# Shaping a nanobody interface with an EF-hand protein

The starting design is a nanobody with no reliably defined position on its target, an EF-hand domain-containing protein from Euteleostomi. All structures and binding effects described here come from computation, not experiment.

Target sequence: MSSVNRKLIQALAETISKQVKHFNKTEVECLIRGFNYLVEQNISKNTAGGLDRGRFRSILHDMFGMTDYMIMDGVFRTFDKDNDGSVSVKEWIEGLSVFLRGTLEEKIKCKLSTLLPDSYT

Starting nanobody: QVQLQESGGGLVQPGGSLRLSCAASGRISSSSFMSWFRQAPGKEREFVATAWLSDGSTFYADSVQGRFTVSRDNAKNTVYLQMNSLKPEDTAVYYCAIYSERSVTEEYAYWGQGTQVTVSS

The predicted pose of the binder on its target:
């Protein structure tokens, strides 16, 4: 039996997959479920929700092997487009589309926009 | 902390129109999205439409695409569902729900009580 939550996630995935280039609906469904899991694991539950900078840094460290604090904060800033200190589900998936499946140049630009300017390229 | 009240349901002939309202008490974050669901007798609740409050984008179930339109009046804290060209299969209780873009789970959703729409000749 499908649940309301399952149908909601399917609808969100349909919407977001039309807005990003690099993930299909099924992949976006998985990313939404992953986002919910990561948010639910945040012990410091605040009213804003989302992925705050601390949690986001932990994800970059644990799943992507990043250790440079300045780089991690820079990546966070490229995801957190409205600069409210928390990454929403849409920001998460849009950022991952650039970060994981974009062109090499796009991935380099993402890193450079999160680091000090102009050391590369 | 947010309470929702749907209104505008009723009895209408096939081909007719209704406009549903979902009025929210309390503050709605711009990082929210509002969805409409419906439940026909003996069926599971199904997705109808979503509006993203952050950018105004919308998405509709295939069964209502082109017939239903979601809109919002931010000043009145109200979301509308304009339903045109109504069919008997649109007969259901219609619910609105608000979700945070930062925690896409039923646990953090706010639901209205529903409003009955009946399409019958």
């Amino acid at each position: 039996m499908s649940s309301v939550n399952r149908k909601l996630i399917q609808a969100l995935a349909e919407t977001i997959s039309k807005q990003v280039k690099h993930f299909n609906k099924t992949e976006v469904e998985c990313l939404i479920r992953g986002f919910n899991y990561l948010v639910e694991q945040n012990i410091s539950k605040n009213t804003a929700g989302g992925l705050d900078r601390g949690r986001f840094r932990s994800i970059l460290h644990d799943m992507f092997g990043m250790t440079d604090y300045m780089i991690m904060d820079g990546v966070f800033r490229t995801f957190d487009k409205d600069n409210d200190g928390s990454v929403s589900v849409k920001e998460w998936i849009e950022g991952l589309s650039v970060f994981l499946r974009g062109t090499l140049e796009e991935k380099i630009k993402c890193k450079l926009s999160t680091l000090l300017p102009d050391s590369y390229t | 902390q947010v309470q929702l009240q749907e209104s505008g349901g009723g009895l209408v002939q096939p081909g007719g129109s209704l406009r549903l309202s979902c009025a929210a008490s309390g503050r709605i974050s711009s990082s929210s999205f509002m969805s409409w669901f419906r439940q026909a007798p003996g069926k599971e609740r199904e997705f109808v439409a979503t509006a993203w409050l952050s950018d105004g984008s919308t998405f509709y179930a295939d069964s209502v695409q082109g017939r239903f339109t979601v809109s919002r009046d931010n000043a009145k804290n109200t979301v509308y569902l304009q339903m045109n060209s109504l069919k008997p299969e649109d007969t259901a209780v219609y619910y609105c729900a608000i979700y945070s873009e930062r925690s896409v789970t039923e646990e953090y959703a706010y639901w209205g009580q529903g409003t009955q729409v009946t399409v019958s000749s």

Residues are numbered sequentially along each chain, not by an antibody scheme, and belong to the nanobody unless assigned to the target. Each design is built from and compared with the template, the best design so far.

## The three CDR loops

The first design changes serine 35 to leucine in CDR1 and phenylalanine 59 to leucine in CDR2, and predicted binding is weaker. Neither it nor the template has a dependable placement, so contacts cannot explain the loss.

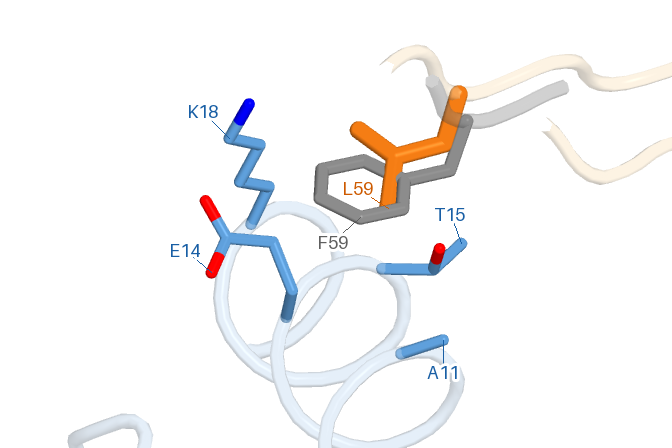
Phenylalanine 59 to leucine, with the old side chain gray, the new one orange, and target Ala11, Glu14, Thr15 and Lys18 blue. These views use one predicted model apiece and draw its polar contacts as dashes; the description keeps to bonds found in a majority of the models.

Mutating serine 57 to lysine in CDR2 and serine 103 to aspartate in CDR3 also weakens predicted binding. With these added charges, the nanobody's position remains uncertain.

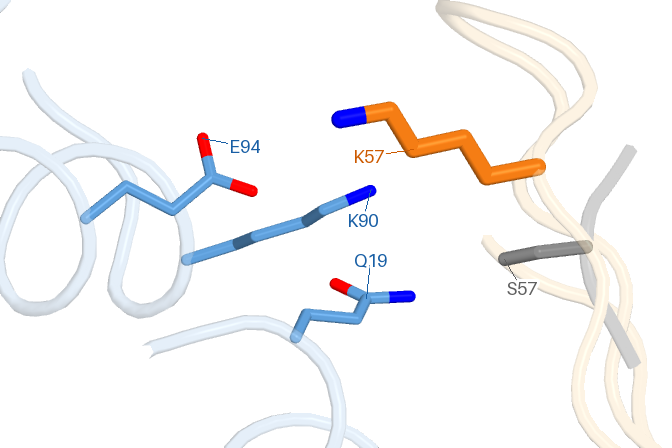
Serine 57 to lysine, with target Gln19, Lys90 and Glu94.

When serine 57 to lysine accompanies phenylalanine 59 to tyrosine, predicted binding is essentially unchanged. An extra charge and hydroxyl in CDR2 yield no defined interface.

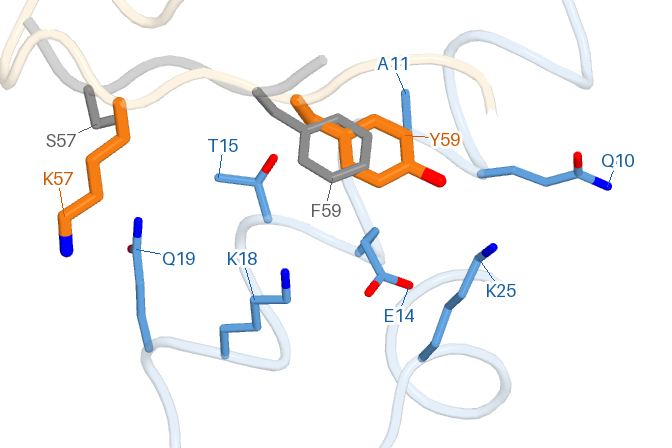
Phenylalanine 59 to tyrosine and serine 57 to lysine, with target Ala11, Glu14, Lys18 and Gln19.

In CDR3, glutamate 101 to aspartate and tyrosine 108 to glycine leave predicted binding about level. The placement is still unresolved, and the starting design remains the template.

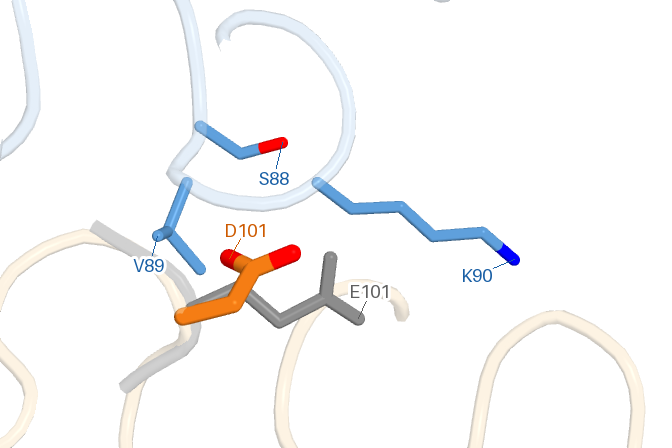
Glutamate 101 to aspartate, with target Ser88, Val89 and Lys90.

With serine 103 to arginine and valine 104 to proline, both in CDR3, predicted binding is far stronger. A defined complex emerges, in which Arg103 forms a salt bridge with target Glu40, hydrogen-bonds to the backbone of target Asn46 and rests against target Gly49. Pro104 nestles among target Leu12, Phe35, Asn36 and Val89. Its ring plausibly suits this largely nonpolar patch and stiffens the loop, although the mutations' effects cannot be separated. This design becomes the template.

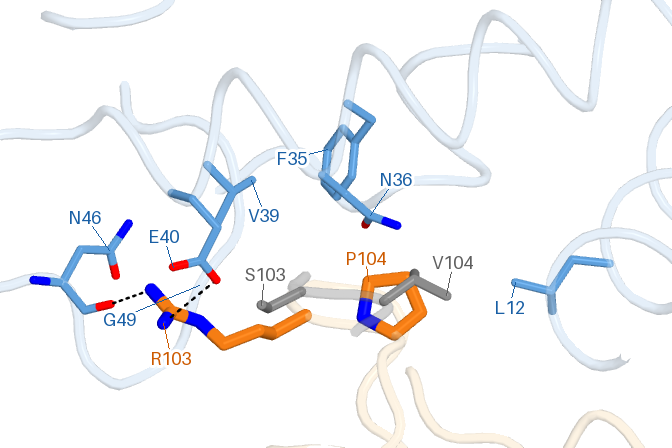
Serine 103 to arginine and valine 104 to proline, with target Leu12, Phe35, Asn36 and Glu40.

## The target helices around Leu8 and Glu40

Changing serine 54 to glycine in CDR2 and tyrosine 99 to leucine in CDR3 gives weaker predicted binding. Leucine preserves tyrosine's contact with target Leu8, while glycine gives up a marginal one with target Lys90. Hydrogen bonds from Ser31 to target Asp82 and Glu107 to target Asn5 also disappear, so the cost may be indirect.

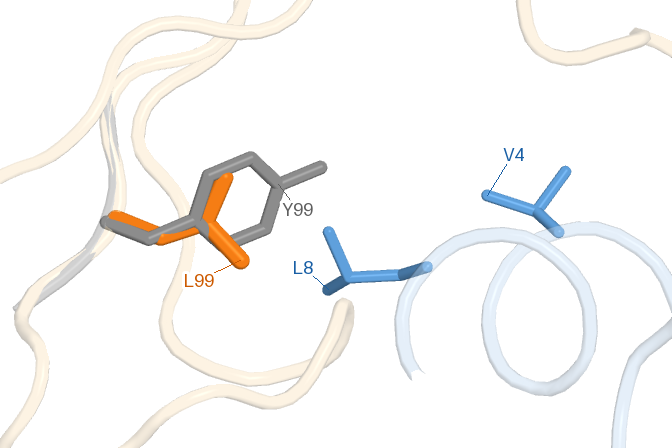
Tyrosine 99 to leucine, with target Val4 and Leu8.

Pairing serine 54 to glycine with arginine 103 to tyrosine makes predicted binding far weaker. The nanobody loses its defined placement. Tyrosine cannot reproduce the salt bridge to target Glu40, a likely contributor since the preceding design stays docked with Gly54.

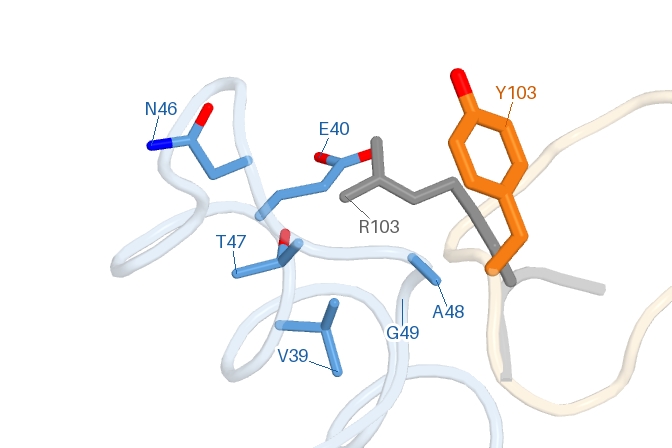
Arginine 103 to tyrosine, with target Val39, Glu40, Asn46 and Gly49.

For serine 35 to asparagine with arginine 103 to glycine, predicted binding is weaker. Asn35 meets target Leu8 more fully than serine does, but Gly103 forfeits the salt bridge and only grazes target Phe35 and Asn36. The nanobody shifts, moving Phe33 from target Leu8 to target Ala11 and Thr15, which suggests that arginine helps hold its orientation.

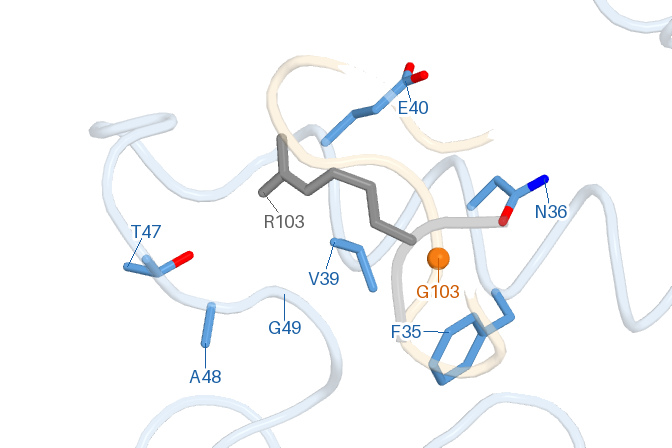
Arginine 103 to glycine, with target Phe35, Asn36 and Glu40.

## The target's amino terminus and loops

The CDR3 mutations serine 100 to phenylalanine and glutamate 106 to tyrosine greatly weaken predicted binding. In the template, Ser100 just brushes target Ala48, whereas Glu106 hydrogen-bonds to target Ser2, lies against target Val4 and bonds through its backbone to target Asn5. The new design has no reliable placement, perhaps because the rings crowd this region.

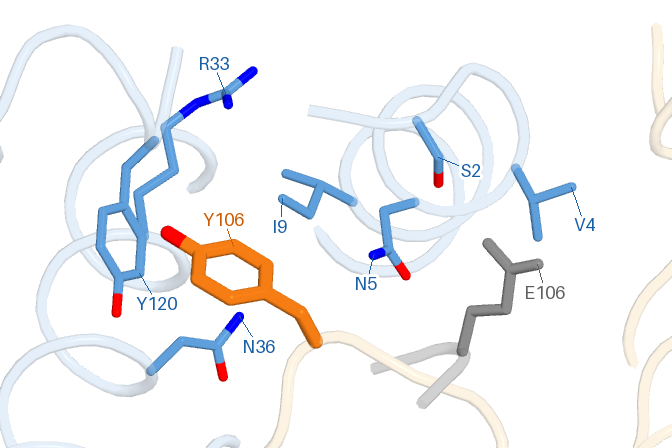
Glutamate 106 to tyrosine, overlaid on the template's pose, with target Ser2, Val4 and Asn5.

Tryptophan 52 to threonine in CDR2, together with glutamate 101 to aspartate, produces much weaker predicted binding. Tryptophan covers target Leu12, Thr15, Ile16 and Lys90 and hydrogen-bonds to that threonine, which Thr52 scarcely reaches. Asp101 keeps the backbone hydrogen bond with target Val89, but Asp55 loses its salt bridge to target Lys90. Losing the ring's contacts with little in return may be responsible, though the shorter acid at 101 could also matter.

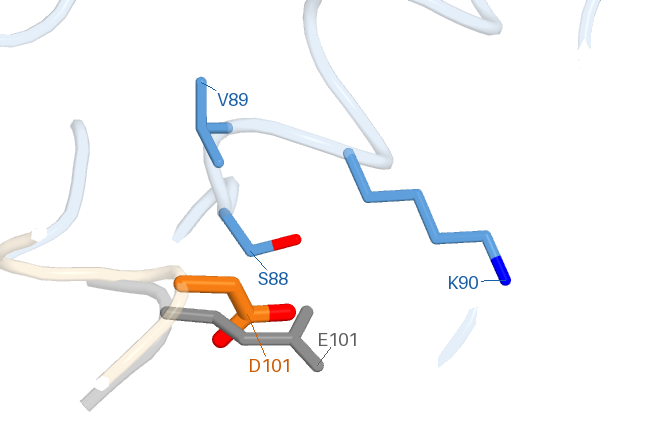
Glutamate 101 to aspartate, with target Ser88, Val89 and Lys90.

After aspartate 55 to arginine in CDR2 and arginine 102 to tyrosine in CDR3, predicted binding is about the same. Salt bridges from Asp55 to target Lys90 and Arg102 to target Asp84 give way to glancing contacts. The nanobody repositions, however, and framework Glu44 pairs with target Lys7 while Phe37 meets target Lys7 and Leu8, possibly compensating. The template is retained.

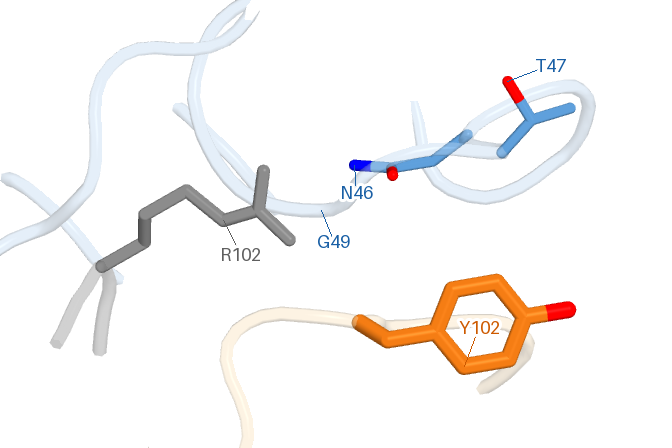
Arginine 102 to tyrosine, with the old nanobody overlaid on the new pose beside target Asn46, Thr47 and Gly49.

Serine 100 to aspartate and glutamate 106 to leucine leave predicted binding far weaker. The complex again becomes undefined. Leucine cannot make glutamate's side-chain hydrogen bond to target Ser2, consistent with a preference for an acid at 106, but position 100 changes in both designs that remove this acid.

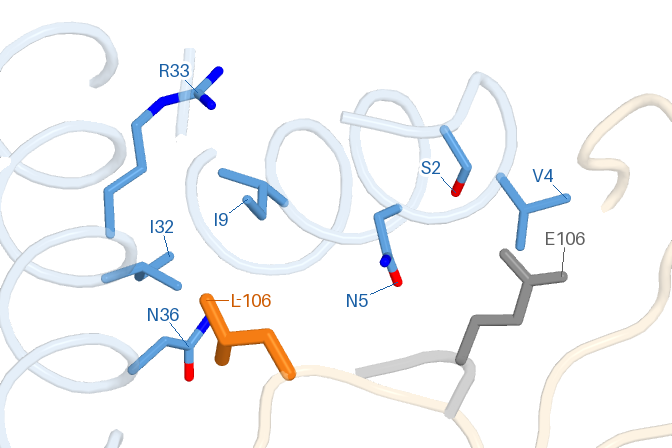
Glutamate 106 to leucine, overlaid on the template's pose, with target Ser2, Val4 and Asn5.

Mutating arginine 102 to lysine and tyrosine 108 to glycine strengthens predicted binding. Lysine retains the salt bridge to target Asp84 and the backbone hydrogen bond with target Gly50, and adds contact with target Ser86. Glycine sacrifices only a faint contact with target Glu40. Meanwhile Arg103 moves from target Gly49 to target Ile43, and Thr105 meets target Asn36, suggesting a better-seated loop. Both mutations enter the template.

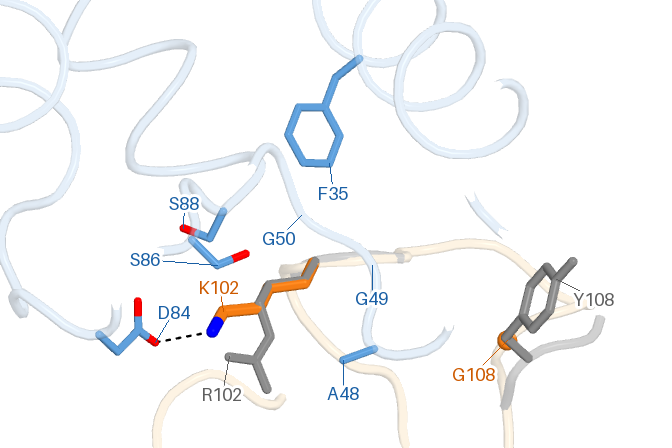
Arginine 102 to lysine and tyrosine 108 to glycine, with target Gly50, Asp84, Ser86 and Ser88.

Tyrosine 99 to asparagine with glutamate 106 to aspartate makes little difference to predicted binding. The shorter acid reproduces glutamate's contacts with target Ser2, Val4 and Asn5. Asn99 no longer reaches target Leu8, but Phe37 now does, which may offset the loss. Neither mutation is kept.

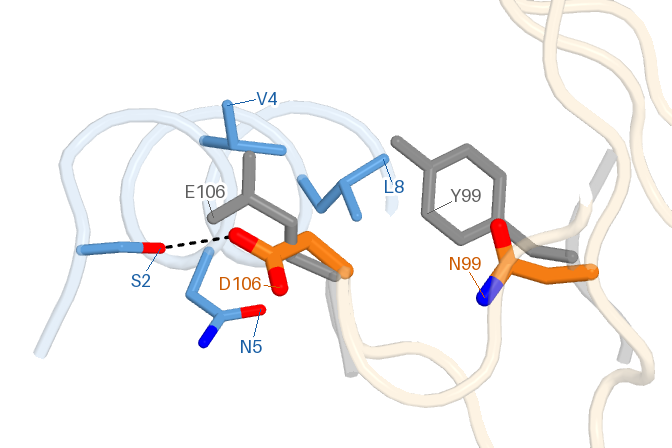
Glutamate 106 to aspartate and tyrosine 99 to asparagine, with target Ser2, Val4, Asn5 and Leu8.

## The target's charged side chains

With lysine 102 to glutamine and arginine 103 to tyrosine, predicted binding is much weaker. Both residues stay on the target, but their salt bridges to target Asp84 and Glu40 become hydrogen bonds from neutral side chains, and Glu107 loses its bond to target Asn5. Since most local packing survives, positive charge appears to matter here.

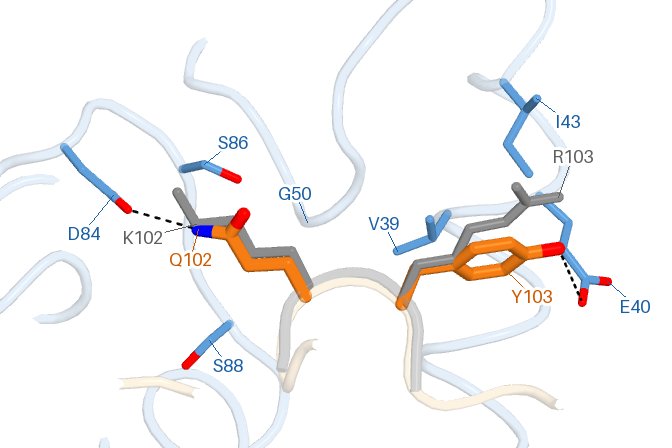
Lysine 102 to glutamine and arginine 103 to tyrosine, with target Glu40, Ile43, Gly50 and Asp84.

Changing tryptophan 52 to aspartate and tyrosine 99 to isoleucine yields stronger predicted binding. Asp52 exchanges the ring's broad packing for a hydrogen bond to target Gln19 and a salt bridge to target Lys90, while Ile99 maintains contact with target Leu8. Target Lys90 also gains Glu101 as a salt-bridge partner and loses Asp55. Unlike threonine, aspartate seems to repay the loss of tryptophan with polar interactions, though isoleucine may share the credit. Both mutations are kept.

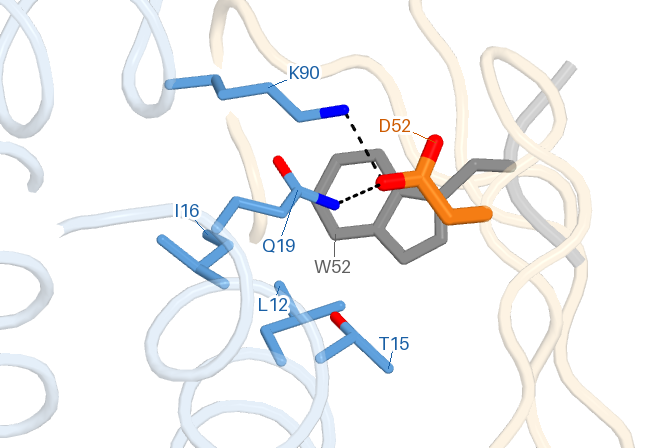
Tryptophan 52 to aspartate, with target Leu12, Thr15, Ile16, Gln19 and Lys90.

## The whole interface

This last design is the best overall, with a confidently modelled interface and far stronger predicted binding than the start. It carries Asp52, Ile99, Lys102, Arg103, Pro104 and Gly108.

Final nanobody: QVQLQESGGGLVQPGGSLRLSCAASGRISSSSFMSWFRQAPGKEREFVATADLSDGSTFYADSVQGRFTVSRDNAKNTVYLQMNSLKPEDTAVYYCAIISEKRPTEEGAYWGQGTQVTVSS

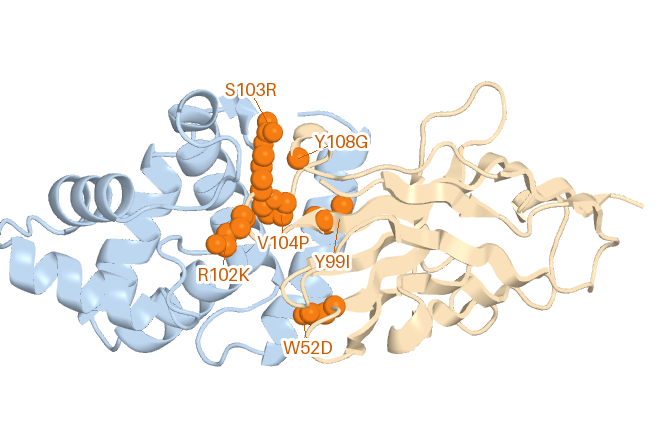
The final complex, with the target pale blue, the nanobody pale orange and side chains that differ from the start as orange spheres.

The predictions favor a CDR3 with positive side chains at 102 and 103, facing target Asp84 and Glu40, followed by a compact proline against target Phe35 and Val89. They also favor an acid of either length at 106, beside target Ser2, and acids at 52 and 101 around target Lys90. Nonpolar contacts complete the interface: Phe33, Phe47, Phe59 and Ile99 line the target's first helix, while framework Phe37 and Trp111 cover target Val4.

Because every mutation is tested with a partner, these preferences remain inferences. The predictions argue against neutralizing position 103, placing a small neutral residue at 52 without replacement contacts, and exchanging the acid at 106 for a bulky uncharged side chain while altering Ser100.